A nanobody against Clostridium FliT

A glutamate projects from a helix of the Clostridium flagellar protein FliT, with polar side chains along the same helix and a hydrophobic patch nearby. The binder modelled on this surface is a nanobody. Every structure and binding outcome here comes from prediction, not measurement.

Target sequence: MNELRESLVKFNKLTLKIINNIKEGNIDSIDSLMDDRQEIINLIESIDYSKEEFIEICTELKIIENNNELEKMIKNKKEELRNEIGELKVTRKANSGYNHRNSNGLIFSKKI

Starting nanobody: QVQLVETGGGLVQAGGSLRLSCVASGGTSSIENMGWFRQAPGKERDFVAGIKWSDGSPYYQDSVKGRFTISRDNAKNTVYLQMNSLKPEDTAVYYCKARLKFGGSSSPPPHVWGRGTLVTVSS

Backbone model:
Amino acid sequence: MNELRESLVKFNKLTLKIINNIKEGNIDSIDSLMDDRQEIINLIESIDYSKEEFIEICTELKIIENNNELEKMIKNKKEELRNEIGELKVTRKANSGYNHRNSNGLIFSKKI
Amino acid sequence: QVQLVETGGGLVQAGGSLRLSCVASGGTSSIENMGWFRQAPGKERDFVAGIKWSDGSPYYQDSVKGRFTISRDNAKNTVYLQMNSLKPEDTAVYYCKARLKFGGSSSPPPHVWGRGTLVTVSS
């Protein structure tokens, strides 16, 4: 069995799983799944694969399209959270003395 | 398109140290990972170390952990491999590799290799 293909299949399955979790509003596991996805990226980068084989498998599995969709969804979700935080800051400015820690990084944090 | 140039190879006695450098040029904003592979005479090319470009997180083949350190200098678009406690079995041509961001417009193939730099460790 081809090690590159196995790794790209796993990468793509995690990409699709994260996409589905975001669509369903299931955000609790997203950071963990993103960490798992990064570990597979590191594994792929330890393989001496040919450019042609990589492109062929990525095209077959639509990896680039799925990755682009995930990146768009993460960008949109981060924008929503930033807007929500901005609204809380306006309310907190009026209420003085309140201190919130920014924890939205945990949802999409990957060891920032 | 991204180009990689390795320097720092040479002849060193066992137990010695060398520092390899790999300078990236061209569309370097698309780089997501960089790393080192090596190929000994008559053997397949093997992974040595890699680094996530965005945060500098390193990862290593088990056989080099504790002896080799990968690091980066973003301002110079350079990755380094510090090799300590060198052994004759570390003798190889060392290649720099960069992996490029998925789906970039007009993107070249997903990775780029340097020409390599020879490291010879004598006993």
């Amino acid at each position: 069995m081809n090690e590159l293909r196995e790794s790209l299949v796993k990468f793509n399955k995690l990409t699709l799983k994260i996409i589905n979790n975001i669509k369903e509003g299931n955000i609790d596991s997203i950071d963990s799944l993103m960490d798992d996805r990064q570990e597979i990226i590191n594994l792929i980068e330890s393989i001496d694969y040919s450019k042609e084989e990589f492109i062929e498998i990525c095209t077959e599995l639509k990896i680039i399209e799925n990755n682009n969709e995930l990146e768009k969804m993460i960008k949109n979700k981060k924008e929503e959270l930033r807007n929500e935080i901005g609204e809380l800051k306006v309310t907190r400015k009026a209420n003085s003395g309140y201190n919130h820690r920014n924890s939205n990084g945990l949802i999409f944090s990957k060891k920032i | 398109q991204v180009q990689l140039v390795e320097t720092g190879g040479g002849l060193v006695q066992a137990g010695g140290s060398l520092r390899l450098s790999c300078v990236a040029s061209g569309g370097t904003s698309s780089i997501e990972n960089m790393g080192w592979f090596r190929q000994a005479p008559g053997k397949e090319r093997d992974f040595v170390a890699g680094i996530k470009w965005s945060d500098g997180s390193p990862y290593y083949q088990d056989s080099v952990k504790g002896r080799f350190t990968i690091s980066r200098d973003n301002a110079k678009n350079t990755v380094y491999l510090q090799m300590n406690s060198l052994k004759p079995e570390d003798t190889a041509v060392y290649y720099c590799k960069a992996r490029l961001k998925f789906g970039g417009s007009s993107s070249p193939p997903p990775h780029v290799w340097g020409r390599g730099t020879l490291v010879t460790v004598s006993s």

Numbering runs sequentially along each chain, not by an antibody scheme. The target's glutamate, Glu45, starts out touching binder Asn33 in CDR1 and forming salt bridges with Lys97 and Arg99 in CDR3. Binder Phe102 lies against target Phe11, Phe54 and Asn67. The starting nanobody is the first running best, and mutations carry forward only where noted.

Design 1. Mutating asparagine 33 to valine, tyrosine 59 to threonine, phenylalanine 102 to serine and proline 110 to leucine should make binding much weaker. The original residues touch target Glu45, Asn42 and the patch around Phe54, while the variant has no reliable placement. Trading an aromatic ring for serine may be costly, but the four effects cannot be separated.

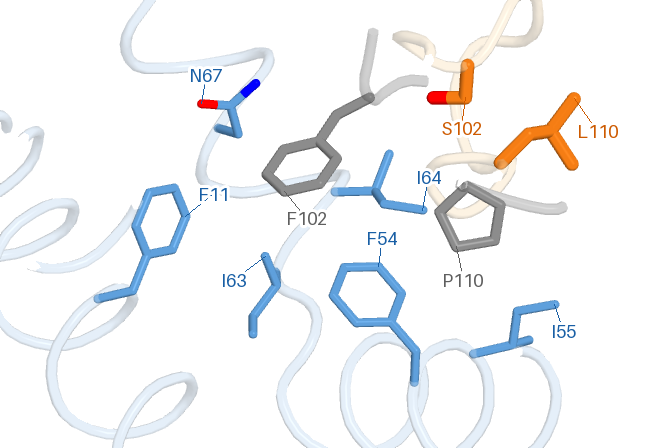
Phenylalanine 102 to serine and proline 110 to leucine, overlaid on the earlier pose near target Phe11, Phe54 and Ile55, with old side chains gray, new ones orange and target residues blue. Dashes in these pictures mark polar contacts in a single prediction; only those that persist from model to model count as bonds in the text.

Design 2. Engagement of the target by the variant with asparagine 33 to arginine, lysine 97 to glycine and phenylalanine 102 to leucine is predicted to wane sharply. No convincing complex forms. Glycine cannot replace the salt bridge to target Glu45, and leucine offers the hydrophobic patch less surface; either may contribute.

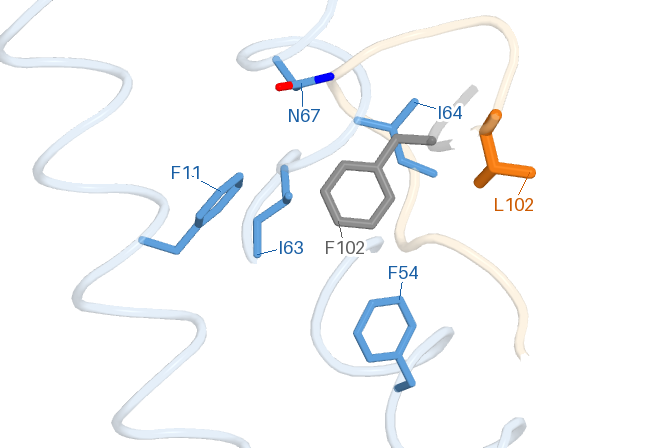
Phenylalanine 102 to leucine, overlaid near target Phe11 and Phe54.

Design 3. When tyrosine 59 to histidine and proline 109 to phenylalanine are applied, contact with the target should weaken greatly. The tyrosine rests on target Asn42 and the proline on target Lys51. The variant's position is uncertain, perhaps partly because proline helps hold CDR3 in shape.

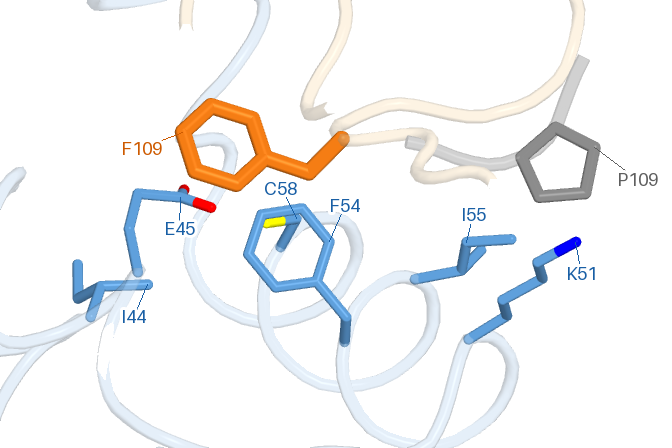
Proline 109 to phenylalanine, overlaid near target Lys51 and Phe54.

Design 4. Mutating aspartate 55 to tryptophan, tyrosine 59 to methionine and lysine 97 to tyrosine should make binding far weaker. No dependable pose emerges. The aspartate only grazes target Lys111, so losing the ring on target Asn42 or the charge at Glu45 seems a likelier cause, though tryptophan's bulk could also interfere.

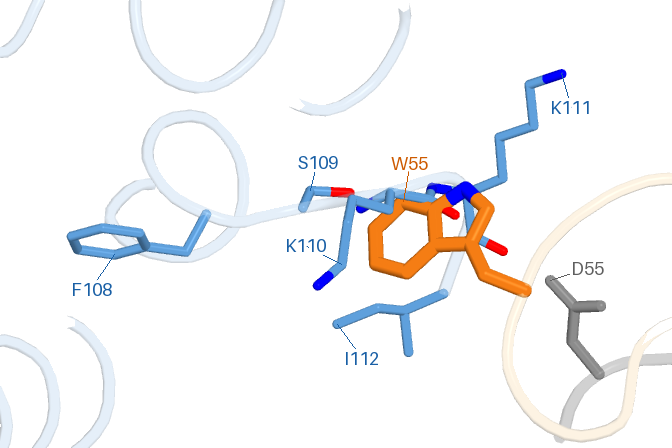
Aspartate 55 to tryptophan, overlaid near target Lys110 and Lys111.

Design 5. Engagement by the variant with aspartate 55 to glycine, tyrosine 59 to asparagine, phenylalanine 102 to tryptophan and proline 110 to alanine is predicted to fall steeply. Side chains meeting target Asn42, Phe11, Phe54 and Ile55 change together, and the model cannot place the result securely.

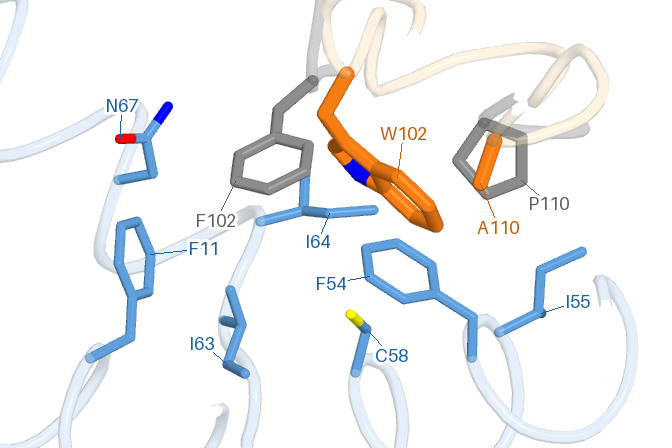
Phenylalanine 102 to tryptophan and proline 110 to alanine, overlaid near target Phe11, Phe54 and Ile55.

Design 6. When lysine 52 to asparagine and arginine 99 to serine are applied, contact with the target should strengthen. Asn52 hydrogen-bonds to target Gln38, which the lysine only leaned on. Ser99 replaces a salt bridge to target Glu45 with a hydrogen bond. Short polar side chains may fit this helix better than long charged ones. This becomes the running best.

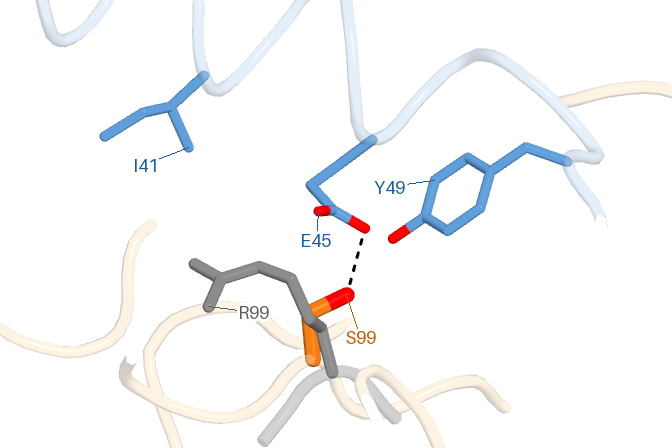
Arginine 99 to serine, beside target Ile41, Glu45 and Tyr49.

Design 7. Mutating lysine 97 to tyrosine and glycine 103 to tyrosine should make binding much weaker. The lysine pairs with target Glu45, while the glycine skims target Ile64 and Asn68. With no trustworthy pose for the variant, lost charge and added bulk both remain plausible causes.

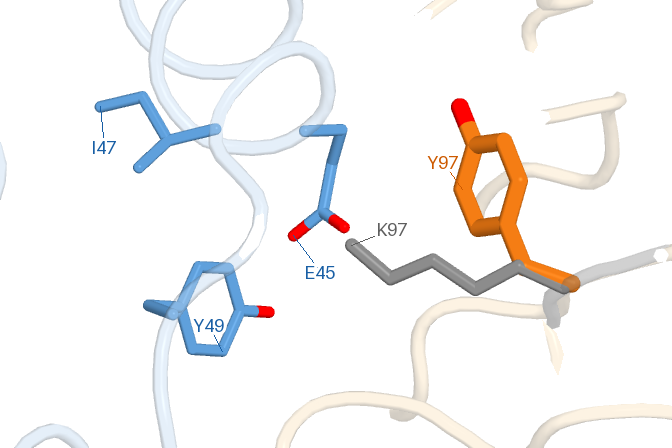
Lysine 97 to tyrosine, overlaid near target Glu45, Ile47 and Tyr49.

Design 8. Engagement by the variant with asparagine 33 to isoleucine, serine 99 to asparagine and glycine 104 to alanine is expected to drop sharply. Two partners of target Glu45 change, along with a glycine that brushes target Asn68. The complex is unresolved, possibly because the polar fit around the glutamate is disturbed.

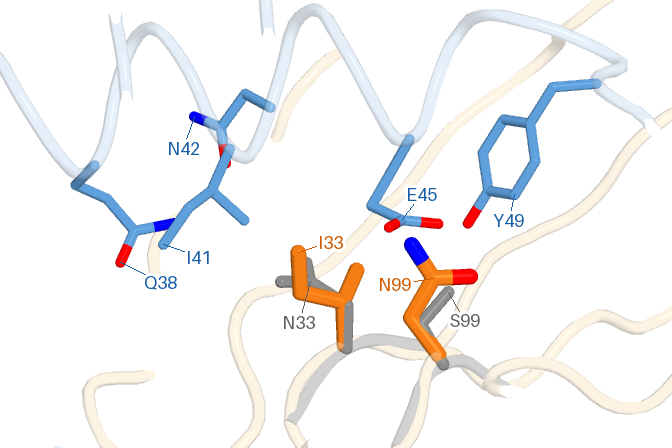
Asparagine 33 to isoleucine and serine 99 to asparagine, overlaid near target Asn42 and Glu45.

Design 9. When asparagine 52 to arginine, tryptophan 53 to leucine, lysine 101 to phenylalanine and glycine 103 to leucine are applied, contact should weaken. Leu103 reaches target Phe11 and Asn67, but the hydrogen bond to target Gln38 disappears and binder Phe102 loses touch with target Ile64. Positions 53 and 101 make no lasting contact before or after. The losses apparently outweigh the new packing.

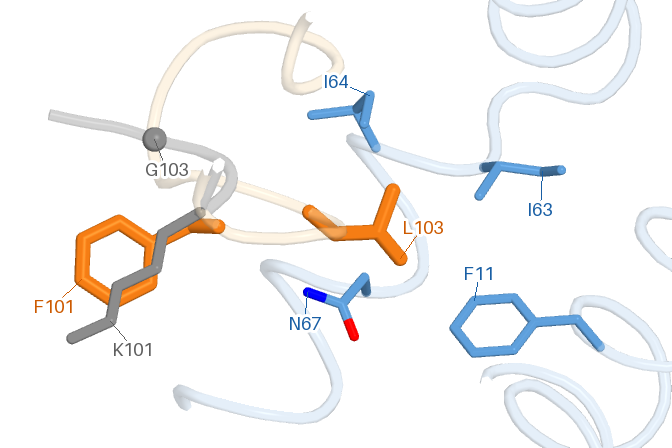
Glycine 103 to leucine and lysine 101 to phenylalanine, overlaid with target Phe11, Ile64 and Asn67.

Design 10. Mutating asparagine 52 to alanine, lysine 101 to arginine, glycine 104 to tryptophan and serine 105 to aspartate should make binding tighter. Arg101 gains a salt bridge to target Glu71, and Trp104 settles against target Glu65. These gains may offset the hydrogen bond to target Gln38 that alanine gives up. Binder Asp105 finds no stable partner. All four mutations enter the running best.

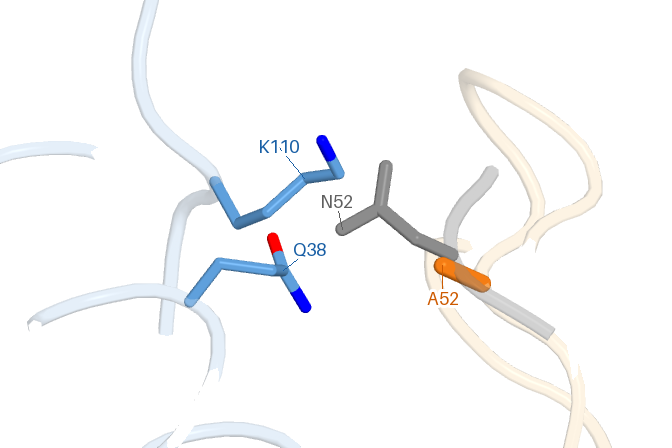
Asparagine 52 to alanine, with target Gln38 and Lys110.

Design 11. Engagement by the variant with arginine 101 to leucine and tryptophan 104 to glycine is predicted to wane greatly. The side chains contacting target Glu71 and Glu65 go together, and the binder has no clear placement. Neither mutation can be blamed alone.

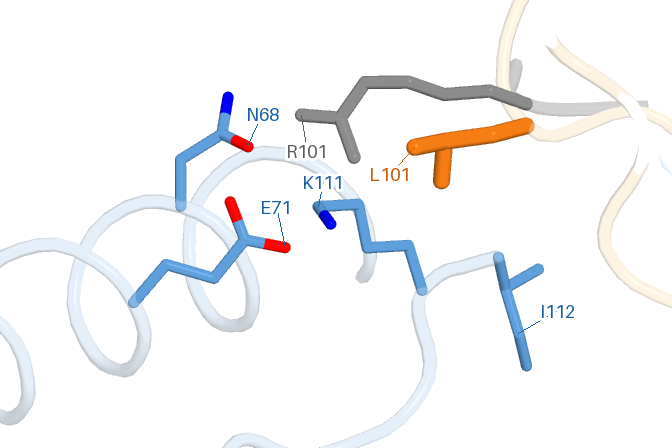
Arginine 101 to leucine, overlaid near target Asn68 and Glu71.

Design 12. When asparagine 33 to arginine, alanine 52 to asparagine and arginine 101 to leucine are applied, contact should strengthen. Where Asn33 touched target Glu45, the longer Arg33 also lies along target Ile41 and hydrogen-bonds to Asn42 and to both the side chain and backbone of Gln38. Binder Asn52 regains its own bond to that glutamine. Leu101 trades the bridge to target Glu71 for packing against Ile41 and Glu45, and binder Phe102 gains target Cys58 and Ile63. Arg33 and Leu101 each appear in an earlier, weaker design, so their value probably depends on their neighbours. This becomes the running best.

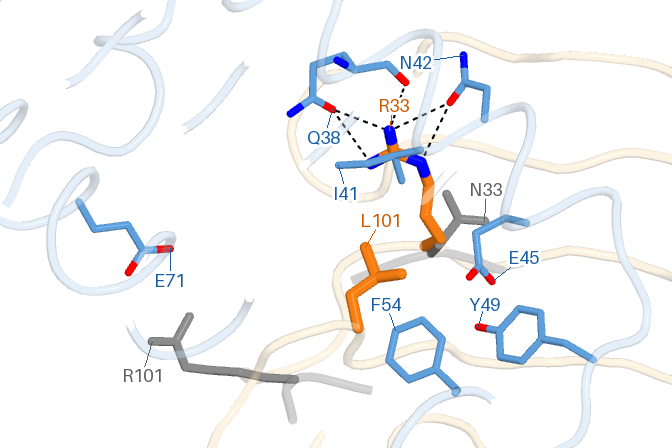
Asparagine 33 to arginine and arginine 101 to leucine, with target Gln38, Ile41, Asn42 and Glu45.

Design 13. Mutating tyrosine 59 to arginine and leucine 101 to phenylalanine should make binding far weaker. The outgoing pair covers target Ile41, Asn42 and Glu45, and the variant docks unreliably. A flexible charge and a larger ring may fit this helix face poorly.

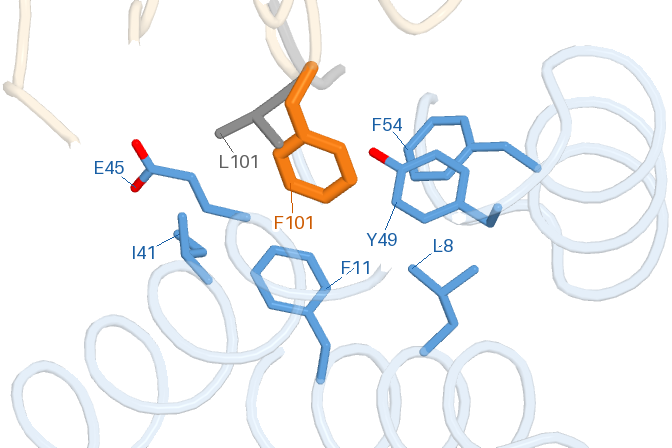
Leucine 101 to phenylalanine, with target Ile41, Glu45 and Phe54.

Design 14. Engagement by the variant with arginine 33 to lysine, tyrosine 59 to threonine, serine 99 to glycine and phenylalanine 102 to tyrosine is expected to decline steeply. Its pose is uncertain, but several causes are plausible: lysine lacks arginine's branched donor group, glycine drops the hydroxyl bonded to target Glu45, and tyrosine brings a hydroxyl to the hydrophobic patch.

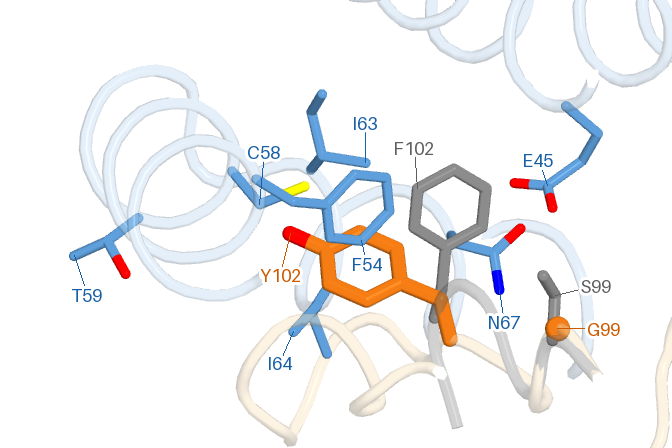
Phenylalanine 102 to tyrosine and serine 99 to glycine, overlaid near target Glu45, Phe54 and Cys58.

Design 15. When tyrosine 59 to leucine and lysine 97 to tyrosine are applied, contact should weaken greatly. Both original residues meet target Glu45, one by packing and one by charge. Disturbing both may explain why no settled complex appears.

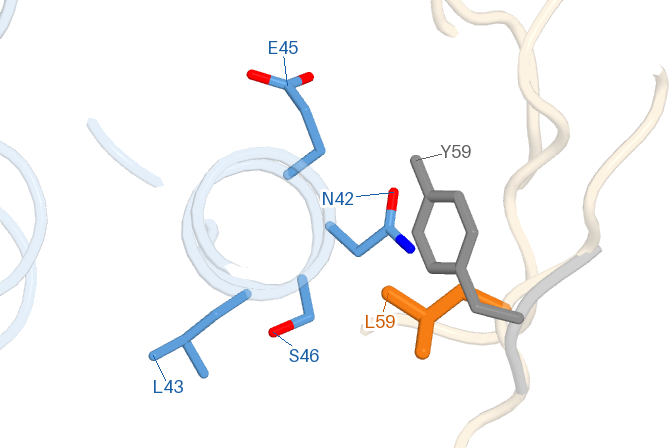
Tyrosine 59 to leucine, overlaid near target Asn42 and Glu45.

Design 16. Mutating tyrosine 59 to asparagine, tryptophan 104 to leucine and proline 109 to aspartate should make binding much weaker. The variant cannot be positioned with confidence. Trp104 has no consistent contact in the running best, so suspicion falls more on the packing against target Asn42, Glu45 and Lys51.

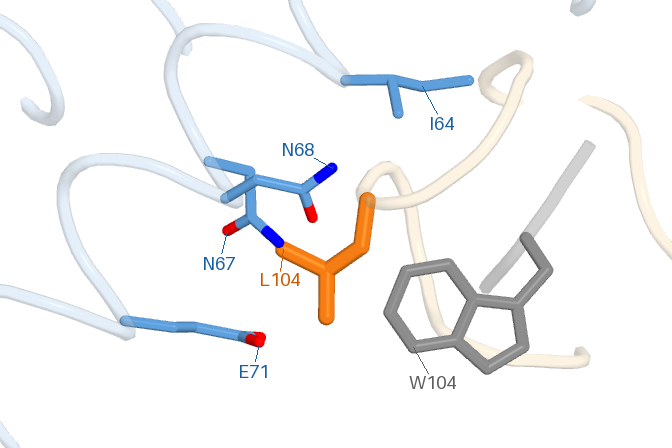
Tryptophan 104 to leucine, overlaid near target Ile64 and Asn68.

Design 17. Engagement by the variant with glutamate 32 to aspartate and phenylalanine 102 to leucine is predicted to wane sharply. Phe102 nestles among target Leu8, Phe11, Phe54, Cys58, Ile63 and Ile64, whereas leucine holds none of them. The binder shifts, and its Pro110 leaves target Ile55. Position 32 lacks a regular partner either way, making the lost ring the likelier cause.

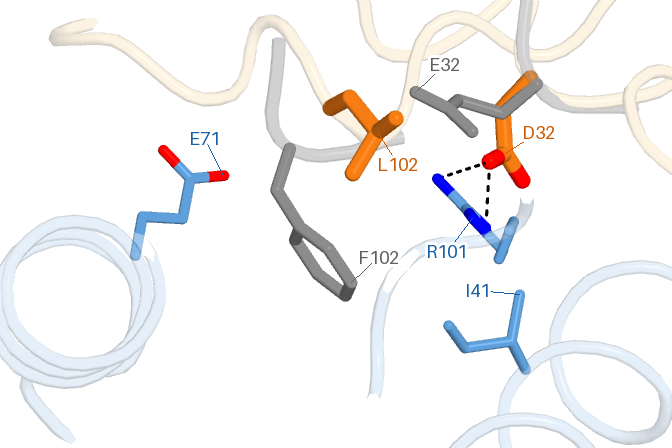
Phenylalanine 102 to leucine and glutamate 32 to aspartate, overlaid with the target's Ile41, Glu71 and Arg101.

Design 18. When tyrosine 59 to asparagine, phenylalanine 102 to tryptophan, tryptophan 104 to tyrosine and proline 110 to glutamate are applied, contact should weaken severely. No credible pose results. Tryptophan may be too large for the phenylalanine's pocket, and glutamate puts charge where proline meets target Phe54 and Ile55.

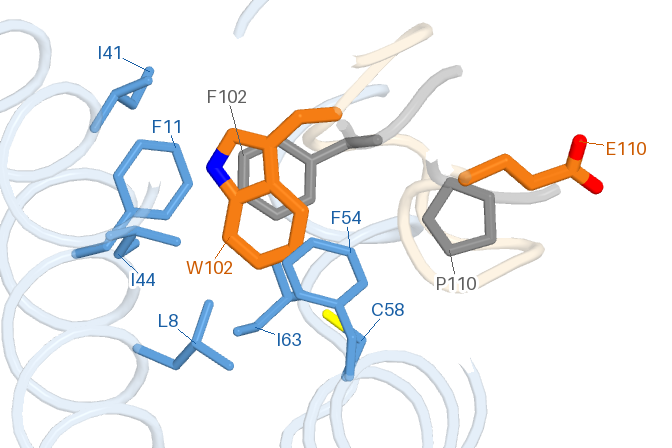
Phenylalanine 102 to tryptophan and proline 110 to glutamate, overlaid near target Phe11, Phe54 and Cys58.

Design 19. Mutating glutamate 32 to leucine, tyrosine 59 to phenylalanine, leucine 101 to aspartate and phenylalanine 102 to leucine should make binding far weaker. Phe59 keeps the tyrosine's packing, but Asp101 loses target Ile41 and Glu45, and Leu102 retains only target Phe54 and Ile64. In the shifted pose, Arg33 exchanges hydrogen bonds to target Gln38 and Asn42 for a salt bridge to Glu45. New contacts from Leu32 and Arg33 to target Lys111, and from Asn52 to target Asn42, apparently do not compensate.

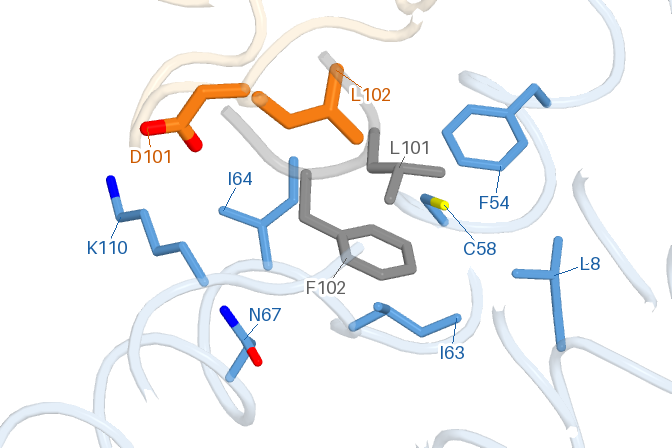
Phenylalanine 102 to leucine and leucine 101 to aspartate, with target Phe54, Cys58 and Ile64.

The best overall is design 12, predicted to bind far better than the start, with a confidently modelled interface. It differs from the start at Arg33, Asn52, Ser99, Leu101, Trp104 and Asp105.

Final nanobody: QVQLVETGGGLVQAGGSLRLSCVASGGTSSIERMGWFRQAPGKERDFVAGINWSDGSPYYQDSVKGRFTISRDNAKNTVYLQMNSLKPEDTAVYYCKASLLFGWDSSPPPHVWGRGTLVTVSS

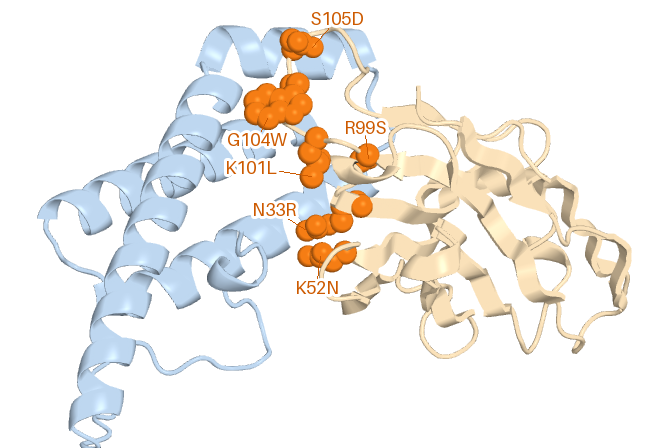
The final complex, with the target pale blue, the binder pale orange and side chains that differ from the start as orange spheres.

For this target, the predictions favor phenylalanine at binder position 102, filling the pocket around target Phe11 and Phe54, with Leu101 alongside on target Ile41. Around target Glu45 they favor a positive charge from Lys97, a small hydrogen-bond donor in Ser99 and an aromatic ring from Tyr59. Binder Arg33 and Asn52 supply hydrogen bonds to target Gln38, with the arginine also reaching Asn42. Binder Pro109, Pro110 and His111 cover target Tyr49, Lys51, Phe54 and Ile55. Framework Phe37, Arg45 and Phe47, never varied, meet target Ser46 to Asp48.

The predictions disfavor replacing binder Tyr59, Lys97, Phe102 or either of those prolines. Every design that does so fares far worse, although each carries other mutations too. They also suggest avoiding new peripheral contacts that come at the cost of the phenylalanine's seat in its pocket.